Biochemist: The target is a DUF222 domain-containing protein from Propionibacteriales, possibly just one domain of it. What is the site like, and where do we start?

Structural biologist: The site is mostly helical, with nonpolar patches and several arginines. All structures here are models, and every statement about binding rests on computation rather than experiment.

Biochemist: The target sequence is: MTWNTFHHRGEILQTVIETADARRDGALPMQLPGVSETFRDELDLLAALWLKWNARLSGNIERALTSEPLDLEAAVASAWRQTSEQLPGVRMVLDRYVESPSDPEMAAALQRASEKEWARLAAAAGLANDESPAAARAGRQVELKARSAITAAAAEALLANATTDVTTPTVDESDTPSLVDRIKAVLAA

The starting design, a 67-residue minibinder, is: MSAEALKELIIELEELLKRLQKEYERMVEDGSGSSSKEAIRKLQKSIDNFQIVYYALKRKYKEMEQQ

Backbone model:
């Protein structure tokens, strides 16, 4: 691979990331110029996006652990949450394809990627030191803790907006306190 | 809350998100001035928060169906 080809792949990937973050729909933008010429298929692009996600996550974990936190699990969960705020569109794409992979090869690859990430979360949180199924399960719980915090914060923000009469979502806000209250009740259960 | 009640809530959120996204697109097309930019940012943040909750509810519903 020549230097120009390597540089071009990075530029195309950055455009994909920016498009995913702007669209926030979980769609993999295969139709962007240069994508099909640069990446062999959807899985190749998903792997590149997951690598970007893991690189950012590793940096955030390192930063969080450098502060010598008392609660390692909470620190790692917070680092995961921070990563999702920095790469929100990328996370949405990865989640959609993990939930609905295009074929069994993709499903297996994404499952392996998930298990490796979970094992790394568990190791960073001091919950494991291997890549066993138990380590993956422990790391998955760290990720779920992060996701629960993200969801709770989103629900609280929506409730705050309803009580402050924010004009932006007011078109249907006559039902919003009831809607948001129902949402919060479901998520608390 | 029953699976039926959860499904109804998900549908309500989906319809709300469609309307908010359409309003966002309209505001971006017409956007000018600093106060317009702030309104666009607030709407985008509300959409983001509703999307987060929407997908969390869909995951919960899928889990209830698998029981």
């Amino acid at each position: 691979m020549t230097w120009n080809t390597f540089h071009h792949r990075g530029e195309i990937l950055q455009t994909v990331i920016e498009t995913a973050d702007a669209r926030r729909d979980g769609a993999l933008p295969m139709q962007l110029p240069g994508v099909s010429e640069t990446f062999r298929d959807e899985l190749d692009l998903l792997a590149a996006l997951w690598l970007k996600w893991n690189a950012r996550l590793s940096g955030n974990i390192e930063r969080a652990l450098t502060s010598e936190p008392l609660d390692l699990e909470a620190a790692v969960a917070s680092a995961w949450r921070q990563t999702s705020e920095q790469l929100p569109g990328v996370r949405m794409v990865l989640d959609r394809y993990v939930e609905s992979p295009s074929d069994p090869e993709m499903a297996a690859a994404l499952q392996r990627a998930s298990e490796k990430e979970w094992a790394r979360l568990a190791a960073a949180a001091g919950l494991a030191n291997d890549e066993s199924p138990a380590a993956a399960r422990a790391g998955r719980q760290v990720e779920l803790k992060a996701r629960s915090a993200i969801t709770a914060a989103a629900a609280e923000a929506l409730l705050a907006n309803a009580t402050t009469d924010v004009t932006t979502p007011t078109v249907d806000e006559s039902d919003t306190p009831s809607l948001v209250d129902r949402i919060k009740a479901v998520l608390a259960a | 809350m029953s699976a039926e009640a959860l499904k109804e809530l998900i549908i309500e959120l989906e319809e709300l998100l469609k309307r908010l996204q359409k309003e966002y697109e309209r505001m971006v097309e017409d956007g000018s001035g600093s106060s317009s930019k702030e309104a666009i940012r607030k709407l985008q943040k509300s959409i983001d928060n509703f999307q987060i909750v929407y997908y969390a509810l869909k995951r919960k519903y899928k889990e209830m169906e698998q029981q």

Each candidate edits the best design so far and is compared with it. What comes of Leu9→Phe, Arg19→Lys, Lys42→Arg and Asn49→Asp?

Structural biologist: Together they are predicted to weaken binding. On the binder's first helix, Phe9 keeps the leucine's contacts with target Arg182 and Ile183 and adds Leu179 and Val186. On its second, Arg42 gains a salt bridge to target Asp165. Burying Asp49's charge against target Ala154 and Leu158 may outweigh those gains.

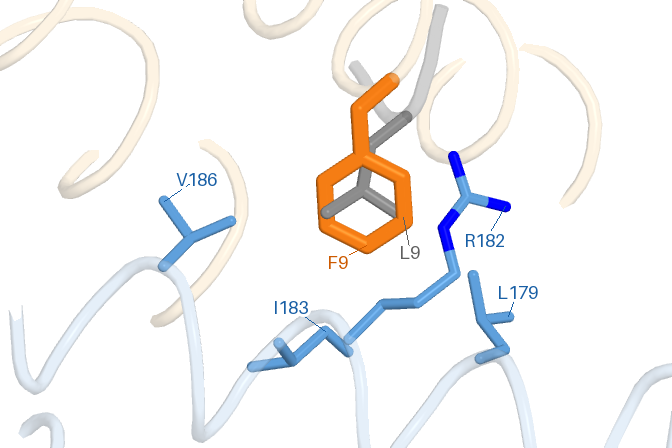
Leu9→Phe beside target Leu179, Arg182, Ile183 and Val186, with the old side chain gray, the new one orange and target residues blue. These views use one predicted model apiece and draw its polar contacts as dashes; the text goes by what most predictions agree on, which may be fewer bonds.

Biochemist: What about Arg19→Lys with Phe50→Glu?

Structural biologist: Predicted affinity is lower. Binder position 19 stays off the target, while Glu50 inherits the phenylalanine's place against target Leu158. A carboxylate is probably a poor partner for that leucine.

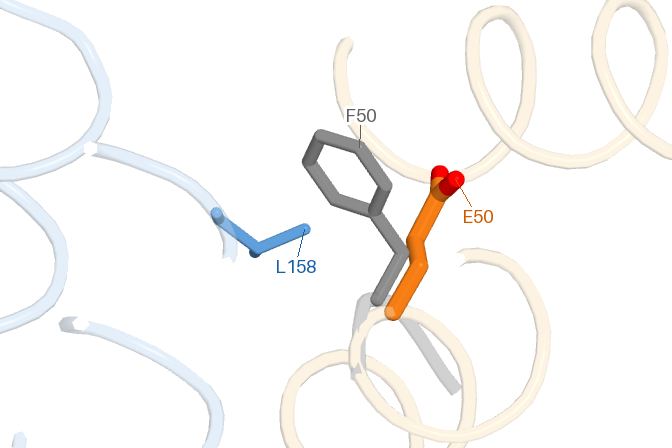
Phe50→Glu beside target Leu158.

Biochemist: And Arg19→Leu with Arg59→Tyr?

Structural biologist: This candidate is predicted to bind worse. On the second helix, Tyr59 replaces an arginine lying near target Arg147, a like charge, and hydrogen-bonds to target Arg140. That looks favorable and Leu19 makes no lasting contact, so the edited side chains leave the result unexplained, although binder Leu13 does lose target Ile183.

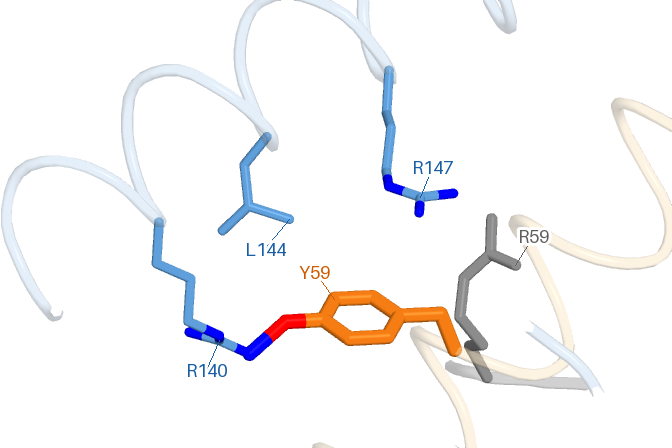
Arg59→Tyr among target Arg140, Leu144 and Arg147.

Biochemist: How do Leu43→Ala and Arg59→Gln fare?

Structural biologist: The prediction is essentially unchanged, so the starting design stays. Gln59 removes the positive charge near target Arg147 but finds no partner, and binder position 43 is uninvolved before and after. Relieving that repulsion may not be enough.

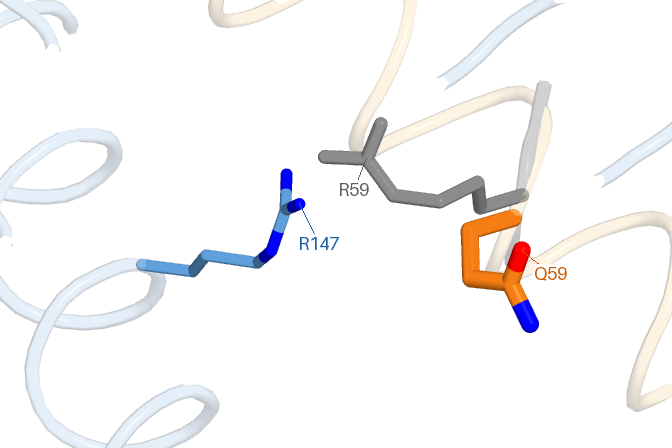
Arg59→Gln near target Arg147.

Biochemist: Take Leu43→Ser with Leu57→Tyr.

Structural biologist: Predicted affinity is about the same, and neither edit is kept. Ser43 is also out of contact. Tyr57, on the second helix, keeps target Val186 but trades Leu187 for Ile183, hydrogen-bonding to its backbone. It looks like an even exchange.

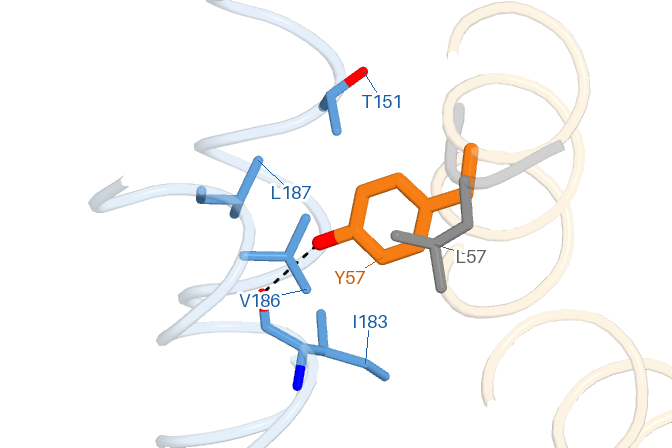
Leu57→Tyr with target Thr151, Ile183, Val186 and Leu187.

Biochemist: What happens with Leu9→Phe and Ile52→Asn?

Structural biologist: Binding is predicted to weaken sharply, and the model no longer places the binder reliably. Ile52, on the second helix, normally nestles against target Ile150, Thr151 and Ala154, a largely nonpolar surface ill suited to an amide. The earlier Phe9 candidate still docks, so I suspect Asn52, though it is never tried alone.

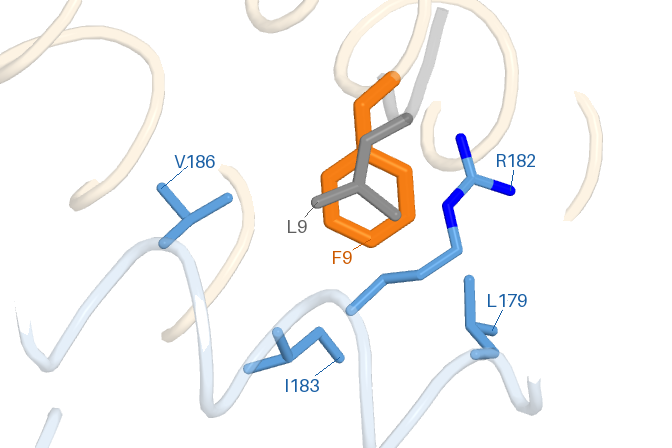
Leu9→Phe with target Leu179, Arg182, Ile183 and Val186.

Biochemist: And Asn49→Asp with Ala56→Trp?

Structural biologist: That pair comes out behind in the prediction. Binder Ala56 touches target Thr151; tryptophan also reaches Val186 and Leu187, but the binder shifts and its Val53 loses target Ala154 and Ala155. The ring may be too bulky, and Asp49 again puts a charge against nonpolar side chains.

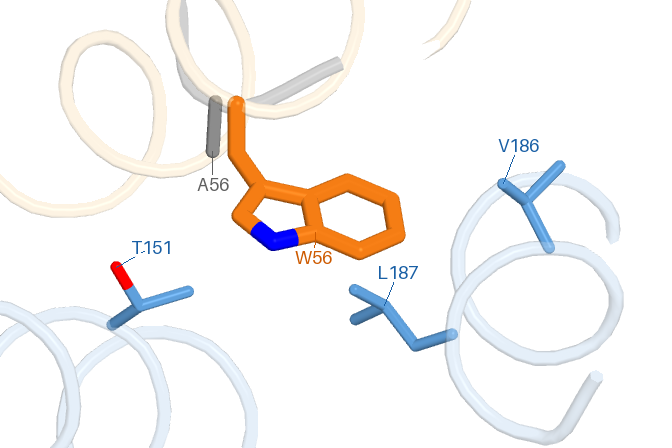
Ala56→Trp with target Thr151, Val186 and Leu187.

Biochemist: What does the model make of Ala39→Arg and Phe50→Gln?

Structural biologist: It rates the candidate less likely to bind. Arg39, like the alanine, finds no partner, while Gln50 still meets target Leu158. Since neutral glutamine also accompanies a loss, the problem with glutamate may go beyond charge to the missing aromatic ring.

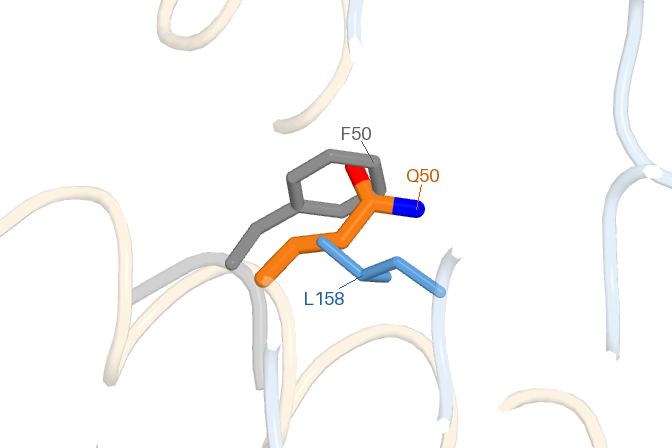
Phe50→Gln beside target Leu158.

Biochemist: Consider Arg19→Gln, Tyr24→Lys, Ala39→Gly and Phe50→Tyr.

Structural biologist: These are predicted to strengthen binding, and all four carry forward in the best design so far. Tyr50 keeps a ring against target Leu158 and extends to Thr168 and Ile183. Binder Lys24, on the first helix, grazes target Ala22 and Arg23, which the tyrosine does not, while Gln19 and Gly39 stay clear. Tyr50 is a plausible contributor, but its effect is not isolated.

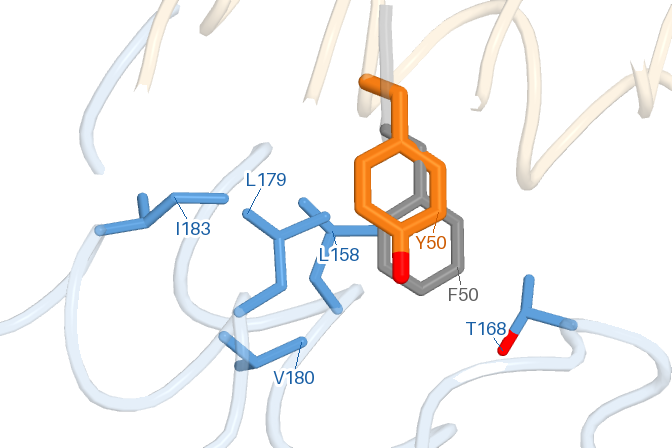
Phe50→Tyr among target Leu158, Thr168, Leu179, Val180 and Ile183.

Biochemist: From there, what do Asn49→Phe and Lys60→Met do?

Structural biologist: Predicted affinity is far lower. Phe49 keeps target Ala154 and Leu158 and adds Ala157, and Met60 touches target Val186 as the lysine does. Binder Tyr50 loses target Ile183, but the contacts hardly explain so large a drop.

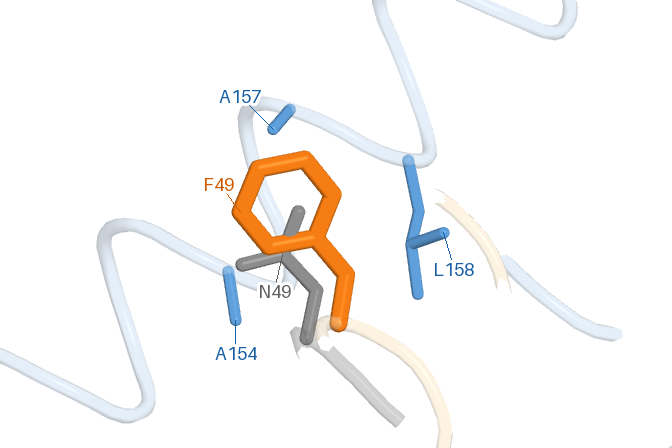
Asn49→Phe against target Ala154, Ala157 and Leu158.

Biochemist: How about Leu13→Glu with Gln44→Asp?

Structural biologist: The candidate is predicted to bind worse. Leu13, on the first helix, lies against target Leu179 and Ile183; glutamate keeps only Ile183 and brings charge to a greasy patch. On the second helix, the shorter Asp44 loses the glutamine's contact with target Arg24. Either could be costly.

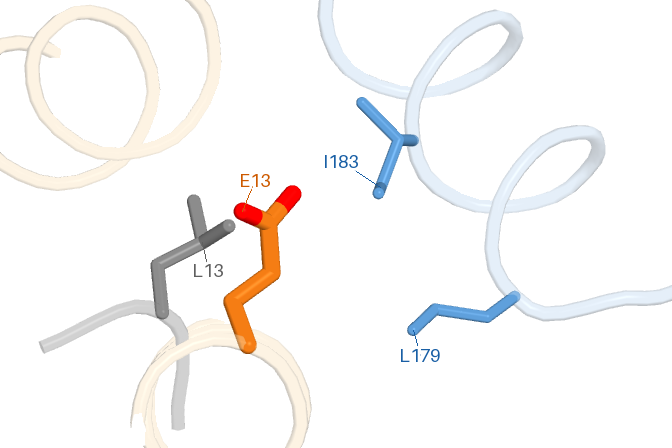
Leu13→Glu beside target Leu179 and Ile183.

Biochemist: And Leu16→Phe with Lys58→Arg?

Structural biologist: They come out level in the prediction and are not kept. Phe16, on the first helix, adds target Leu179 to the leucine's contact with Pro169, but binder Leu13 loses Leu179, so the gain may cancel. Arg58 gives up only a faint touch on target Glu99 and Ser100.

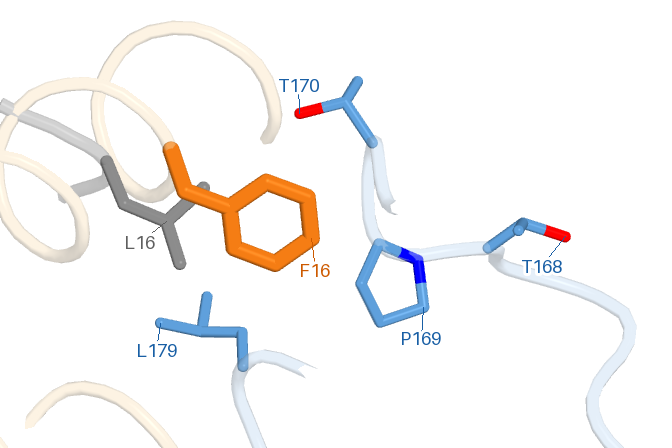
Leu16→Phe near target Thr168, Pro169, Thr170 and Leu179.

Biochemist: What follows from Ser46→Thr and Tyr54→Arg, both on the second helix?

Structural biologist: Predicted affinity is higher, and both edits join the best design so far. Thr46 only brushes target Leu158 and Asn161, as serine does. Where Tyr54 has no steady partner, arginine forms a salt bridge with target Glu99. That charge pairing is the likelier explanation, though the edits come together.

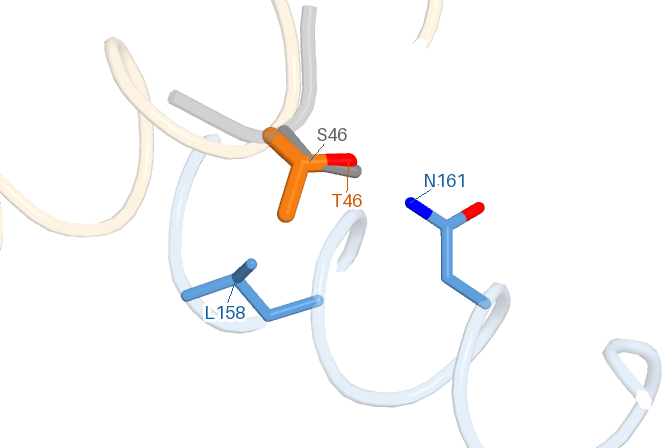
Ser46→Thr near target Leu158 and Asn161.

Biochemist: What about Tyr55→Trp with Arg59→Glu?

Structural biologist: This candidate comes out ahead in the prediction and becomes the best design so far. Trp55, on the second helix, gives up the tyrosine's hydrogen bond to the backbone of target Met92, keeps Asp95, and spreads onto Leu144 and Arg147. Glu59 replaces the repulsion near target Arg147 with a salt bridge to Arg140, a pairing neither glutamine nor tyrosine can offer. Both edits plausibly help.

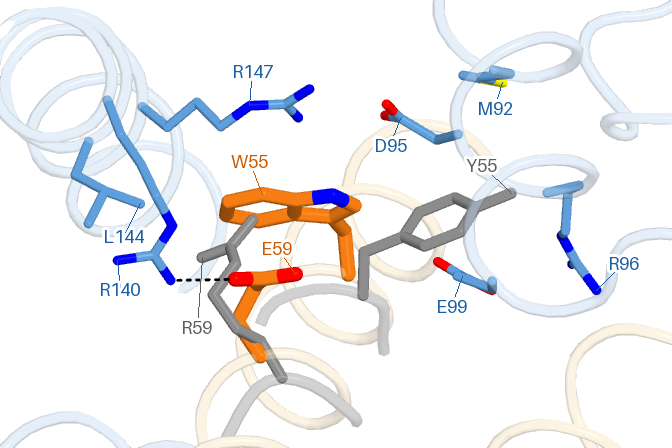
Tyr55→Trp and Arg59→Glu among target Met92, Asp95, Arg96, Glu99, Arg140, Leu144 and Arg147.

Biochemist: How do Leu13→Val and Glu23→Arg compare?

Structural biologist: Predicted binding holds steady, and neither is adopted. Val13 preserves the contact with target Ile183, and binder position 23 stays off the interface. A smaller nonpolar residue seems tolerable at 13, where the glutamate candidate falls behind.

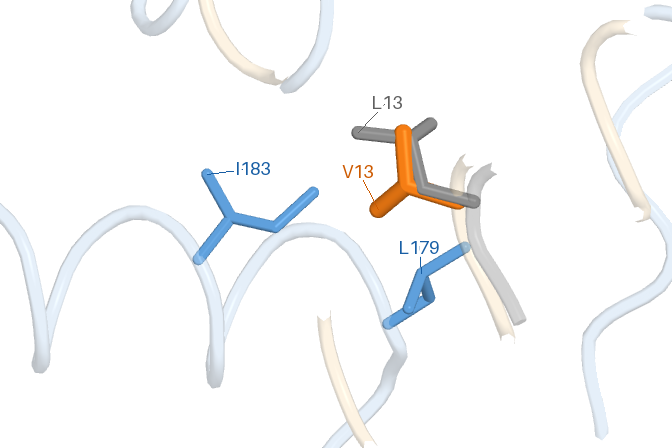
Leu13→Val beside target Leu179 and Ile183.

Biochemist: And Gln44→Leu with Trp55→Arg?

Structural biologist: By the model, it is less likely to bind. Arg55 gains a salt bridge to target Asp95, but loses Leu144 and puts positive charge beside Arg147, which probably prefers the flat ring. Leu44 only skims target Ala22 and Arg24, loosening the glutamine's hold on the latter.

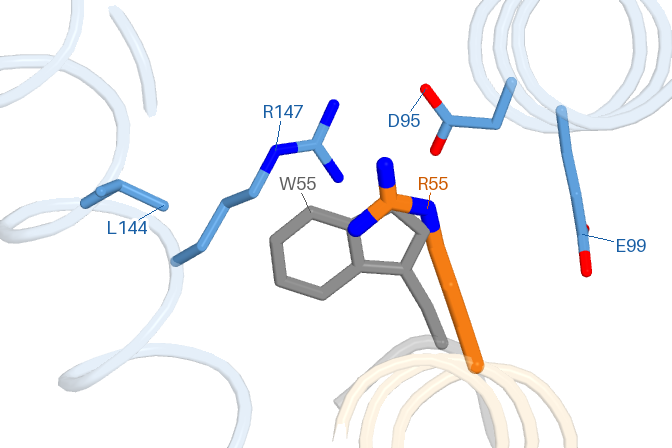
Trp55→Arg among target Asp95, Glu99, Leu144 and Arg147.

Biochemist: What of Glu12→Gln, Lys24→Gln, Gln51→Arg and Glu59→Ser?

Structural biologist: The set is predicted to weaken binding. Gln12 reduces a salt bridge with target Arg182 to a hydrogen bond, and Ser59 loses the bridge to target Arg140. Binder Gln24 drops the lysine's hydrogen bond to the backbone of target Arg23. Arg51 leaves target Met92 and Arg96 for Arg24 and Asp25. The lost charge pairs may matter, but blame cannot be divided.

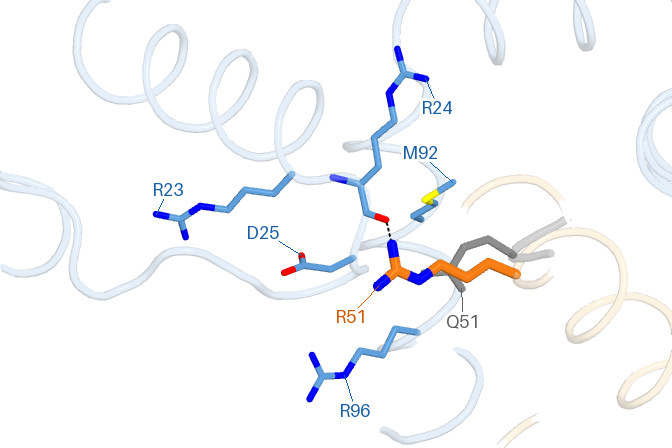
Gln51→Arg among target Arg23, Arg24, Asp25, Met92 and Arg96.

Biochemist: Which design is best overall?

Structural biologist: The one carrying Arg19→Gln, Tyr24→Lys, Ala39→Gly, Ser46→Thr, Phe50→Tyr, Tyr54→Arg, Tyr55→Trp and Arg59→Glu. It is predicted to bind far better than the start, with a confidently modelled interface.

Its sequence is: MSAEALKELIIELEELLKQLQKEKERMVEDGSGSSSKEGIRKLQKTIDNYQIVRWALKEKYKEMEQQ

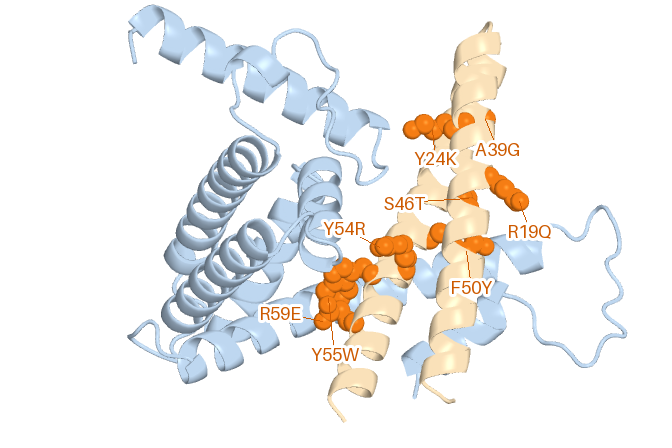
The final complex, with the target pale blue, the binder pale orange and side chains that differ from the start as orange spheres.

Biochemist: So what does this target want from a binder?

Structural biologist: The predictions favor a nonpolar core on the binder's second helix: Ile52, Val53, a small Ala56 and Leu57, covering the target from Ile150 to Leu158 and Ile183 to Leu187. Leu9, Leu13 and Leu16 on the first helix add cover around target Leu179 and Ile183. Aromatic rings suit binder position 50, against target Leu158, and position 55, against Leu144 and Arg147.

Around that core, they favor complementary charges: binder Glu12, Asp48 and Glu59 facing target Arg182, Arg24 and Arg140, and binder Arg54 facing target Glu99.

Since edits always come in groups, the cautions are inferences. The predictions lean against charged or strongly polar replacements at binder positions 13, 50 and 52, aspartate or phenylalanine at 49, tryptophan at 56, and positive charge beside target Arg147. Extra contacts alone do not reliably raise predicted affinity.